User: Which surface of the target, a YbhB/YbcL family Raf kinase inhibitor-like protein from Spirochaetota, does this nanobody cover?

Target: MIVSCPAFAHGVIPDRFGKRSKDKLHGMPTRSFAVRIEQAPVETVSYALLFDDPDAAPFCGFPWVHWTVANLTKPVIEEDGSRNNPDFIQGVNSWYEADGSQVPADYSCFGGPAPPKGTHDYRLRVWALDTTLELQPGFALAQLEHAIEGHILATVQLNARYSA

Starting nanobody: QVQLQESGGGLVQAGGSLRLSCTYSGQTSSIFSLGWFRQAPGKERETVATIVFRGGRTQYADAVKGRFTISRDNAKDTVYLEMNSLKPEDTAVYYCASLDLDPVIGFTLNWGQGTQVTVSS

Backbone model:
């Protein structure tokens, strides 16, 4: 399985997807990057994604979840597809804990890189799955992790950096 | 803007205890989390413990788990670090830092001035 993400192609995520983006909700960068999947196992029924920052834990107390996707059935998400694509469901990102209003639907989407200091290594993991998942919009990362157990046909990880 | 003031540092014998205090003031509604960090001479600054203001989730560095406790007193606008079973290796300048969310620029760090902790054997 091959995952192509132009935002990761040069090892640094472009600013339009992160802290210096003009597209923001309460400080959260909202413009998602494109993802393309090729040569998935023939048994593949759906895809899941996790975009996270394990380097955030020293600053916020936990690894930062930037984007979770489940039940993606097309092998493509176009740029800005997090807020413009009805074909898949999304879990809450960690920006949800930062919003005093606690409206989960506003944070069931891509929330871009915004490291407070230094350069962080970001991970994009993509799973090809033999089933769709019984998840609701706004699902937590732990629910995604539990739901994919025993259904993984292939896994690909991409890494790229973003600087404060 | 958030302002941070550390206190409670000092000299203590190995096996002893100290409590550090970090009092926060100013635009405190912007604080997402507050943490204790330390820097020993010739070493990089490292995370000791953090507390998320919303819900109170805590994290600890492996080196201090079971010995240090971070807590928050909302009535006093203060975060504490209770340090027990202190070792000479805990000798450092301890800094309080807030991770603040600005609705325009996103996350920023705000640092206190630091307080010296010295553990003698």
């Amino acid at each position: 399985m091959i995952v192509s993400c132009p935002a990761f192609a040069h090892g640094v995520i472009p600013d339009r997807f992160g802290k210096r983006s003009k597209d923001k909700l309460h400080g959260m960068p909202t413009r998602s990057f494109a993802v393309r999947i090729e040569q998935a196992p023939v048994e593949t029924v759906s895809y899941a994604l996790l975009f996270d920052d394990p380097d955030a834990a020293p600053f916020c107390g936990f690894p930062w979840v930037h984007w979770t996707v489940a039940n993606l059935t097309k092998p493509v998400i176009e740029e800005d597809g997090s807020r413009n694509n009805p074909d898949f469901i999304q879990g809450v990102n960690s920006w949800y804990e930062a919003d005093g209003s606690q409206v989960p639907a506003d944070y069931s989407c891509f929330g871009g890189p915004a490291p407070p200091k230094g350069t962080h290594d970001y991970r994009l993991r993509v799973w090809a799955l033999d089933t769709t998942l019984e998840l609701q919009p706004g699902f937590a990362l732990a629910q995604l992790e539990h739901a994919i157990e025993g259904h993984i046909l292939a896994t690909v990880q991409l890494n790229a950096r973003y600087s404060a | 803007q958030v302002q941070l003031q550390e206190s409670g540092g000092g000299l203590v014998q190995a096996g002893g205890s100290l409590r550090l205090s970090c009092t926060y003031s100013g635009q405190t509604s912007s604080i997402f989390s507050l943490g204790w960090f330390r820097q020993a001479p010739g070493k990089e600054r490292e995370t000791v413990a953090t507390i998320v203001f919303r819900g109170g989730r805590t994290q600890y560095a492996d080196a201090v788990k079971g010995r240090f406790t971070i807590s928050r007193d909302n009535a006093k606008d203060t975060v504490y670090l209770e340090m027990n079973s202190l070792k000479p290796e805990d000798t450092a300048v301890y800094y309080c830092a807030s991770l603040d969310l600005d609705p325009v620029i996103g996350f920023t760090l705000n640092w206190g001035q630091g307080t010296q902790v010295t553990v003698s054997s």

Model: It covers a largely hydrophobic patch formed by the target's P58, F59, F62, W64, W95 and P116, with acidic E97 and D99 nearby. Numbering is sequential along each chain, rather than by an antibody scheme. All structures and binding effects here are computed predictions, with none measured at the bench.

User: Taking the starting nanobody as the parent, what does F107M do?

Model: It is computed to be strongly favorable, and this mutant becomes the parent. Both side chains at this CDR3 position rest against the target's W64, W95 and P116. Flexible methionine may fit among those rings more easily than rigid phenylalanine.

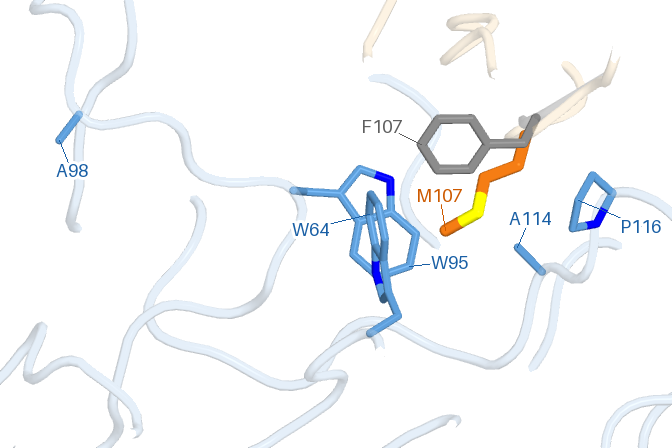
F107M beside target W64, W95 and P116, with the old side chain gray, the new one orange and target residues blue. Throughout, dashed lines are the polar contacts of just the one model drawn; a bond that most other predictions lack is treated as absent in the text.

User: What about L101Y+V104I+M107F in CDR3?

Model: The score is essentially unchanged, so the parent stays. Tyrosine gives up leucine's contact with target W64 but hydrogen-bonds to W95 and the H26 backbone. I104 has no lasting contact, and F107 adds target A114. Gains and losses may cancel.

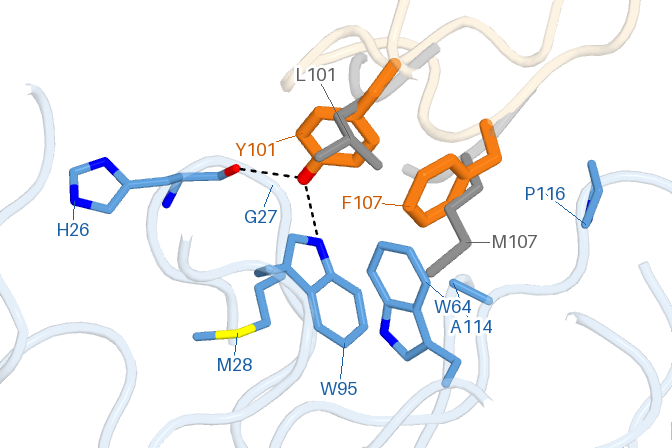
M107F and L101Y with target H26, G27, W64 and W95.

User: How does R57L+P103L+G106L fare?

Model: It is far inferior by the score, with no reliable binding pose. In the parent, CDR2's R57 lies against target F62, while CDR3's P103 makes a backbone hydrogen bond to target G27. Replacing proline and glycine could reshape CDR3, but no one swap can be blamed.

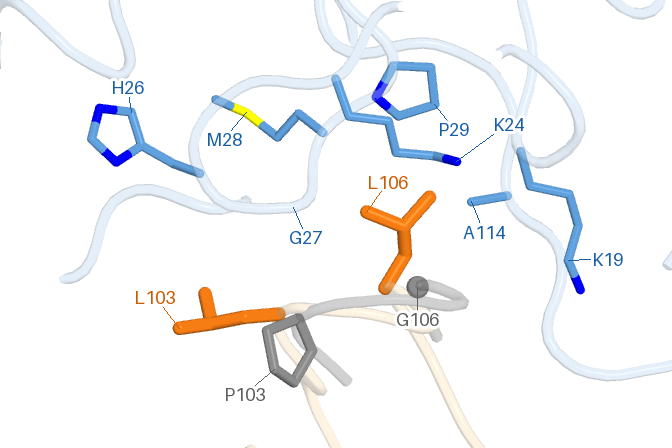
G106L and P103L near target K24, H26 and G27.

User: And L101F alone?

Model: This swap is computed to be very unfavorable. The ring keeps target W95 and reaches A98 but loses W64, while binder M107 loses W95. In this loop, the larger side chain may disturb its neighbor's packing.

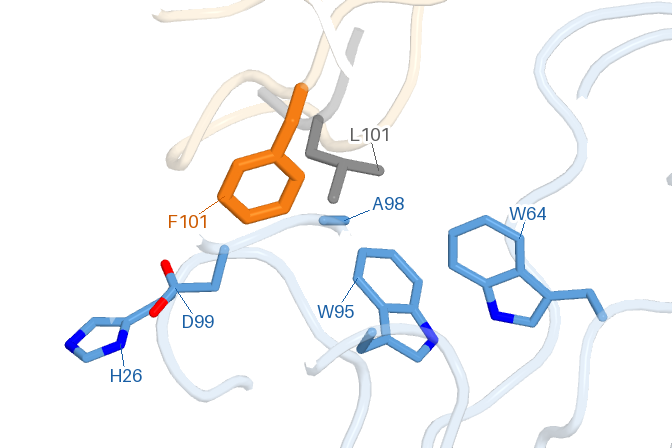
L101F among target W64, W95 and A98.

User: What happens with L109F?

Model: By the score, it is much inferior. This CDR3 leucine touches target F59, P116 and K117, whereas phenylalanine keeps only the first two. The space may suit a smaller hydrophobic group.

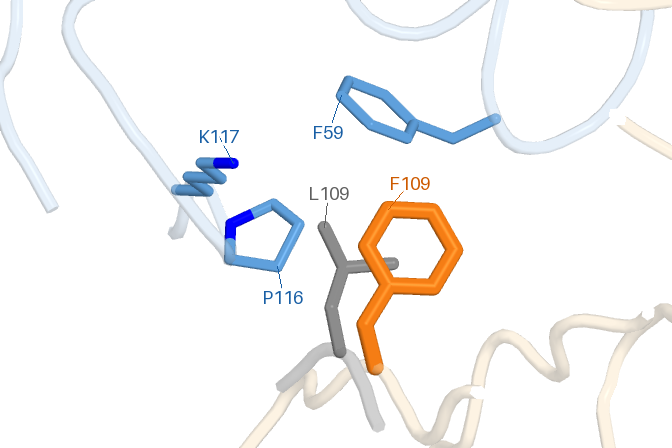
L109F beside target F59, P116 and K117.

User: What does V104M+M107F give?

Model: The pair is computed to be strongly unfavorable, and its placement is uncertain. Binder V104 only grazes target K24 in the parent, while M107 lies among the tryptophans. Undoing F107M plausibly contributes, though another mutant tolerates phenylalanine there, so V104M may matter too.

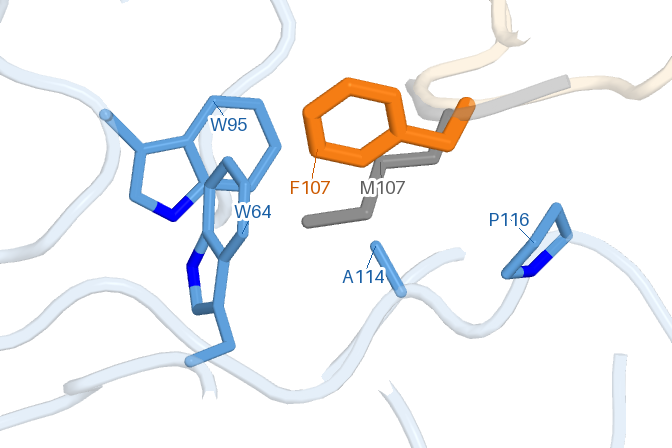
M107F with target W64, W95 and P116.

User: How about T50L+I105R?

Model: This mutant is superior by the score and becomes the parent. In CDR2, L50 adds target F59 to threonine's contact with C60, and binder Q59 gains a hydrogen bond to the target's G61 backbone. In CDR3, I105 brushes target K19, while R105 has no stable partner. Either swap could be responsible.

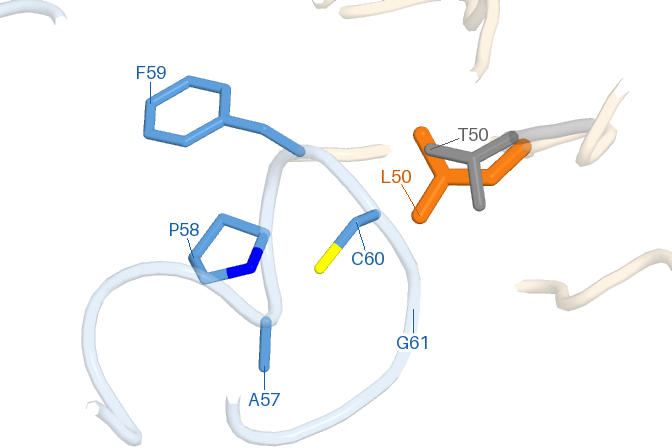
T50L near target F59, C60 and G61.

User: What comes of G55S+L101F+P103R?

Model: Together they are computed to be favorable, and all three carry forward. R103 trades proline's backbone bond to target G27 for a hydrogen bond to H26 and a salt bridge with D99. F101 leaves target W64 and lies against W95, A98 and D99, while CDR2's S55 lightly touches target E97. Since L101F alone is unfavorable in an earlier parent, its effect apparently depends on its neighbors, perhaps the arginine.

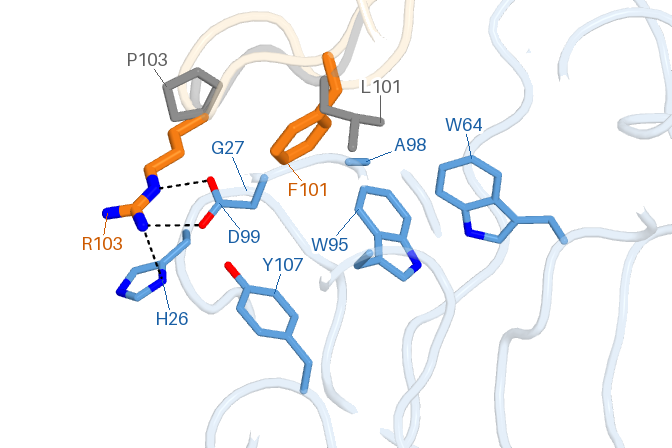
L101F and P103R with target H26, W95, A98 and D99.

User: What does the reversal L50T do?

Model: It comes out superior by the score, giving a new parent. Threonine keeps target F59, and binder S33 picks up the C60 contact that position 50 loses. Binder R57 now meets target F62, and binder Q59 bonds to the A57 backbone. The smaller side chain may let CDR2 settle better. It also hints that I105R supplies the earlier gain, although the background differs.

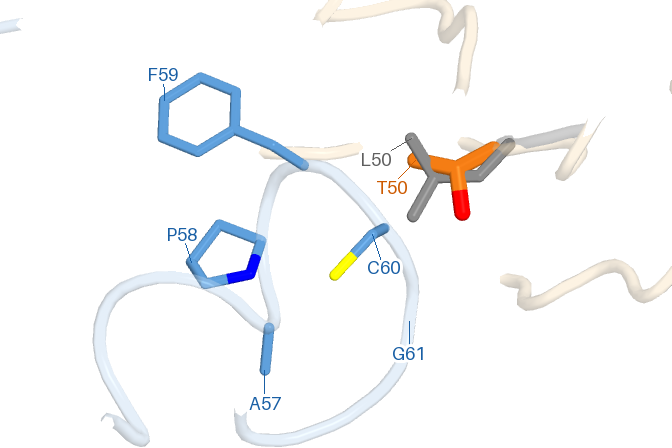
L50T beside target A57, F59 and C60.

User: And L109I?

Model: It is computed to be unfavorable. Isoleucine touches target F59 and P116 just as leucine does, but binder Q59 loses its bond to the target's A57 backbone. Branching nearer the main chain may shift the fit.

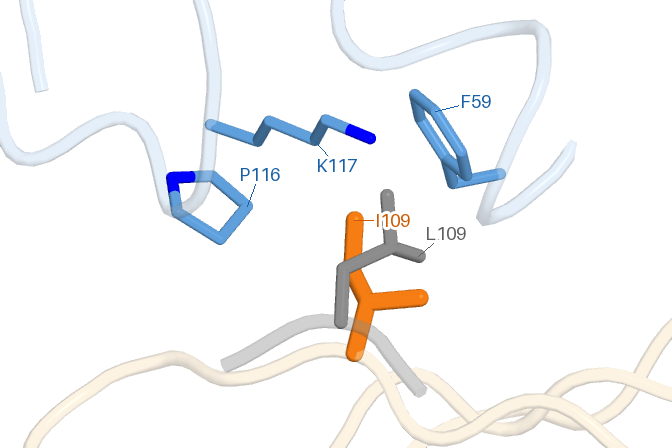
L109I next to target F59 and P116.

User: What is the effect of R103F?

Model: The mutant is far inferior by the score and has no dependable pose. Arginine lies against target H26 and pairs with D99. A neutral ring cannot make that salt bridge, which probably explains the loss.

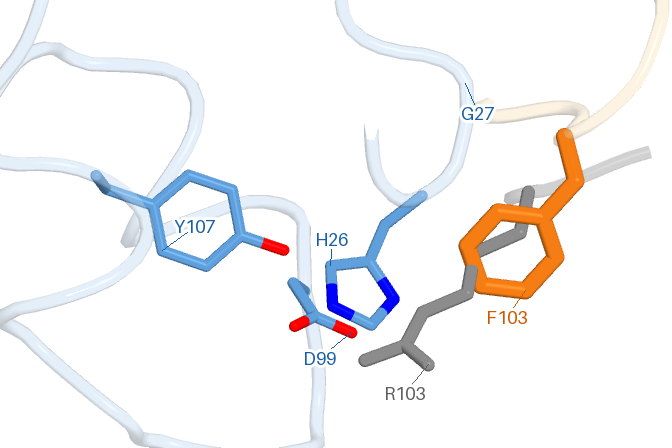
R103F near target H26 and D99.

User: How does F101L+R103P+M107F compare?

Model: Restoring these starting residues is computed to be highly unfavorable, leaving the binding mode unresolved. The swaps remove the ring on target W95, the salt bridge to D99 and the methionine on W64 all at once, so their shares cannot be separated.

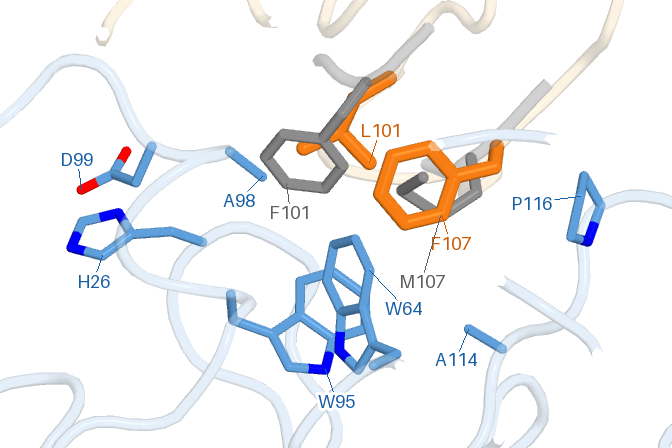
M107F and F101L with target W64, W95, A98 and D99.

User: What about Q59L+L99S?

Model: The score marks it as much inferior. In CDR2, leucine touches target A57 and G61 but cannot make glutamine's hydrogen bond. In CDR3, serine bonds to the target's F59 backbone in place of leucine's hydrophobic contact. Binder T47 also loses its bond to the target's P58 backbone. Either swap may weaken the predicted hold on this stretch.

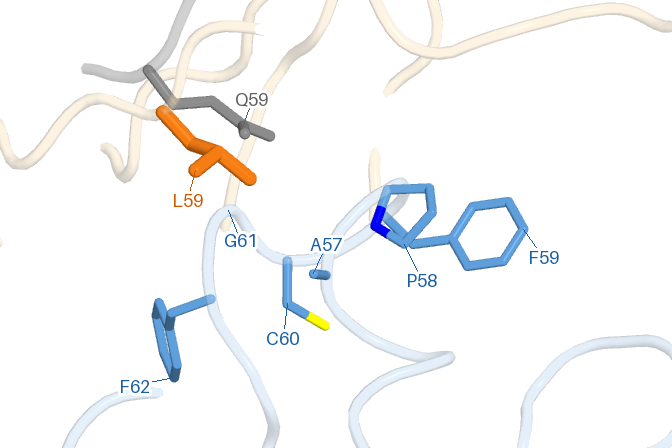
Q59L along target A57, P58, F59 and G61.

User: And V52G?

Model: That swap is computed to be unfavorable. This CDR2 valine only skims target C60, F62 and E97, yet with glycine, binder R54 loses target G100 and binder Q59 loses its bond to A57. Valine may help hold the loop in shape.

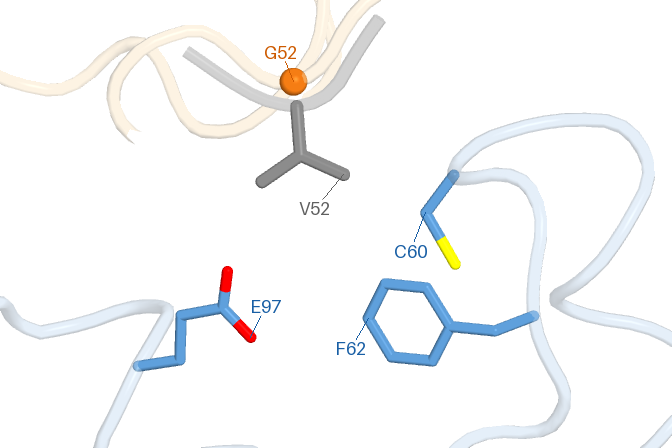
V52G near target C60, F62 and E97.

User: What does R103G do?

Model: It is far inferior by the score, with no convincing pose. Glycine has no side chain to reach target H26 or D99. Since small and bulky replacements both fare badly, losing arginine's interactions is a likelier cause than crowding.

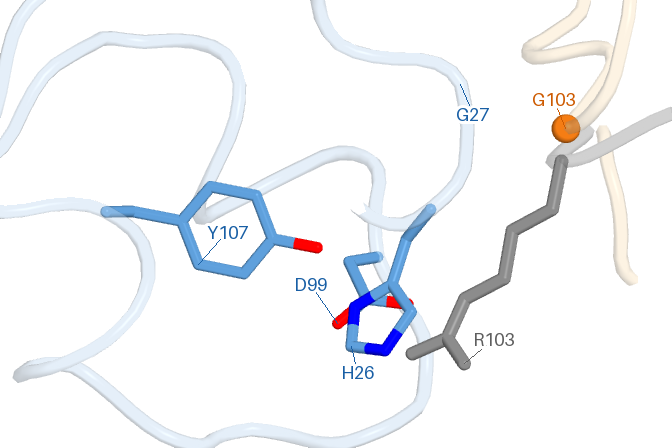
R103G with target H26 and D99.

User: Which design is best overall, and what does this target want from a binder?

Model: The best is the parent left by L50T, which carries G55S+L101F+P103R+I105R+F107M. It is far superior to the start by the score, and its interface is predicted with confidence.

Final nanobody: QVQLQESGGGLVQAGGSLRLSCTYSGQTSSIFSLGWFRQAPGKERETVATIVFRSGRTQYADAVKGRFTISRDNAKDTVYLEMNSLKPEDTAVYYCASLDFDRVRGMTLNWGQGTQVTVSS

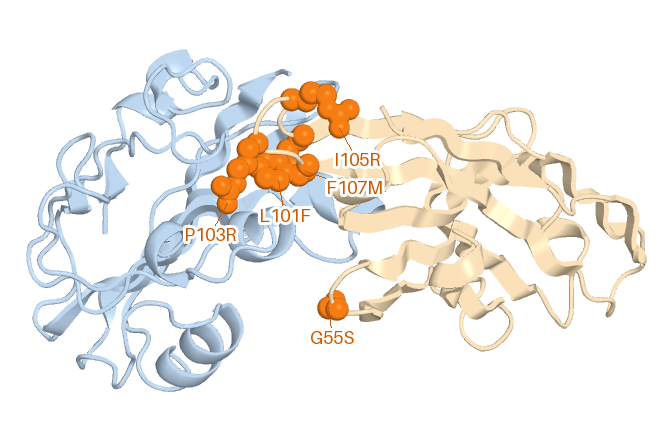
The whole final complex, with the target pale blue, the binder pale orange and side chains that differ from the start as orange spheres.

The predictions favor a hydrophobic center with polar anchors around it. Target F59 is surrounded by binder F37, L99, L109 and W111, with leucine preferred at 109. Target W64 suits flexible methionine at binder position 107, alongside binder F32. The target's H26 and D99 call for arginine at 103, and phenylalanine at 101 is favored against target W95 only in the loop that carries this arginine. The exposed target backbone from A57 to F59 takes hydrogen bonds from binder S33, T47 and Q59, supported by compact T50 and V52.

The predictions argue against phenylalanine or isoleucine at 109, glycine at 52, the Q59L+L99S pair and, once the salt bridge to target D99 is in place, replacing R103.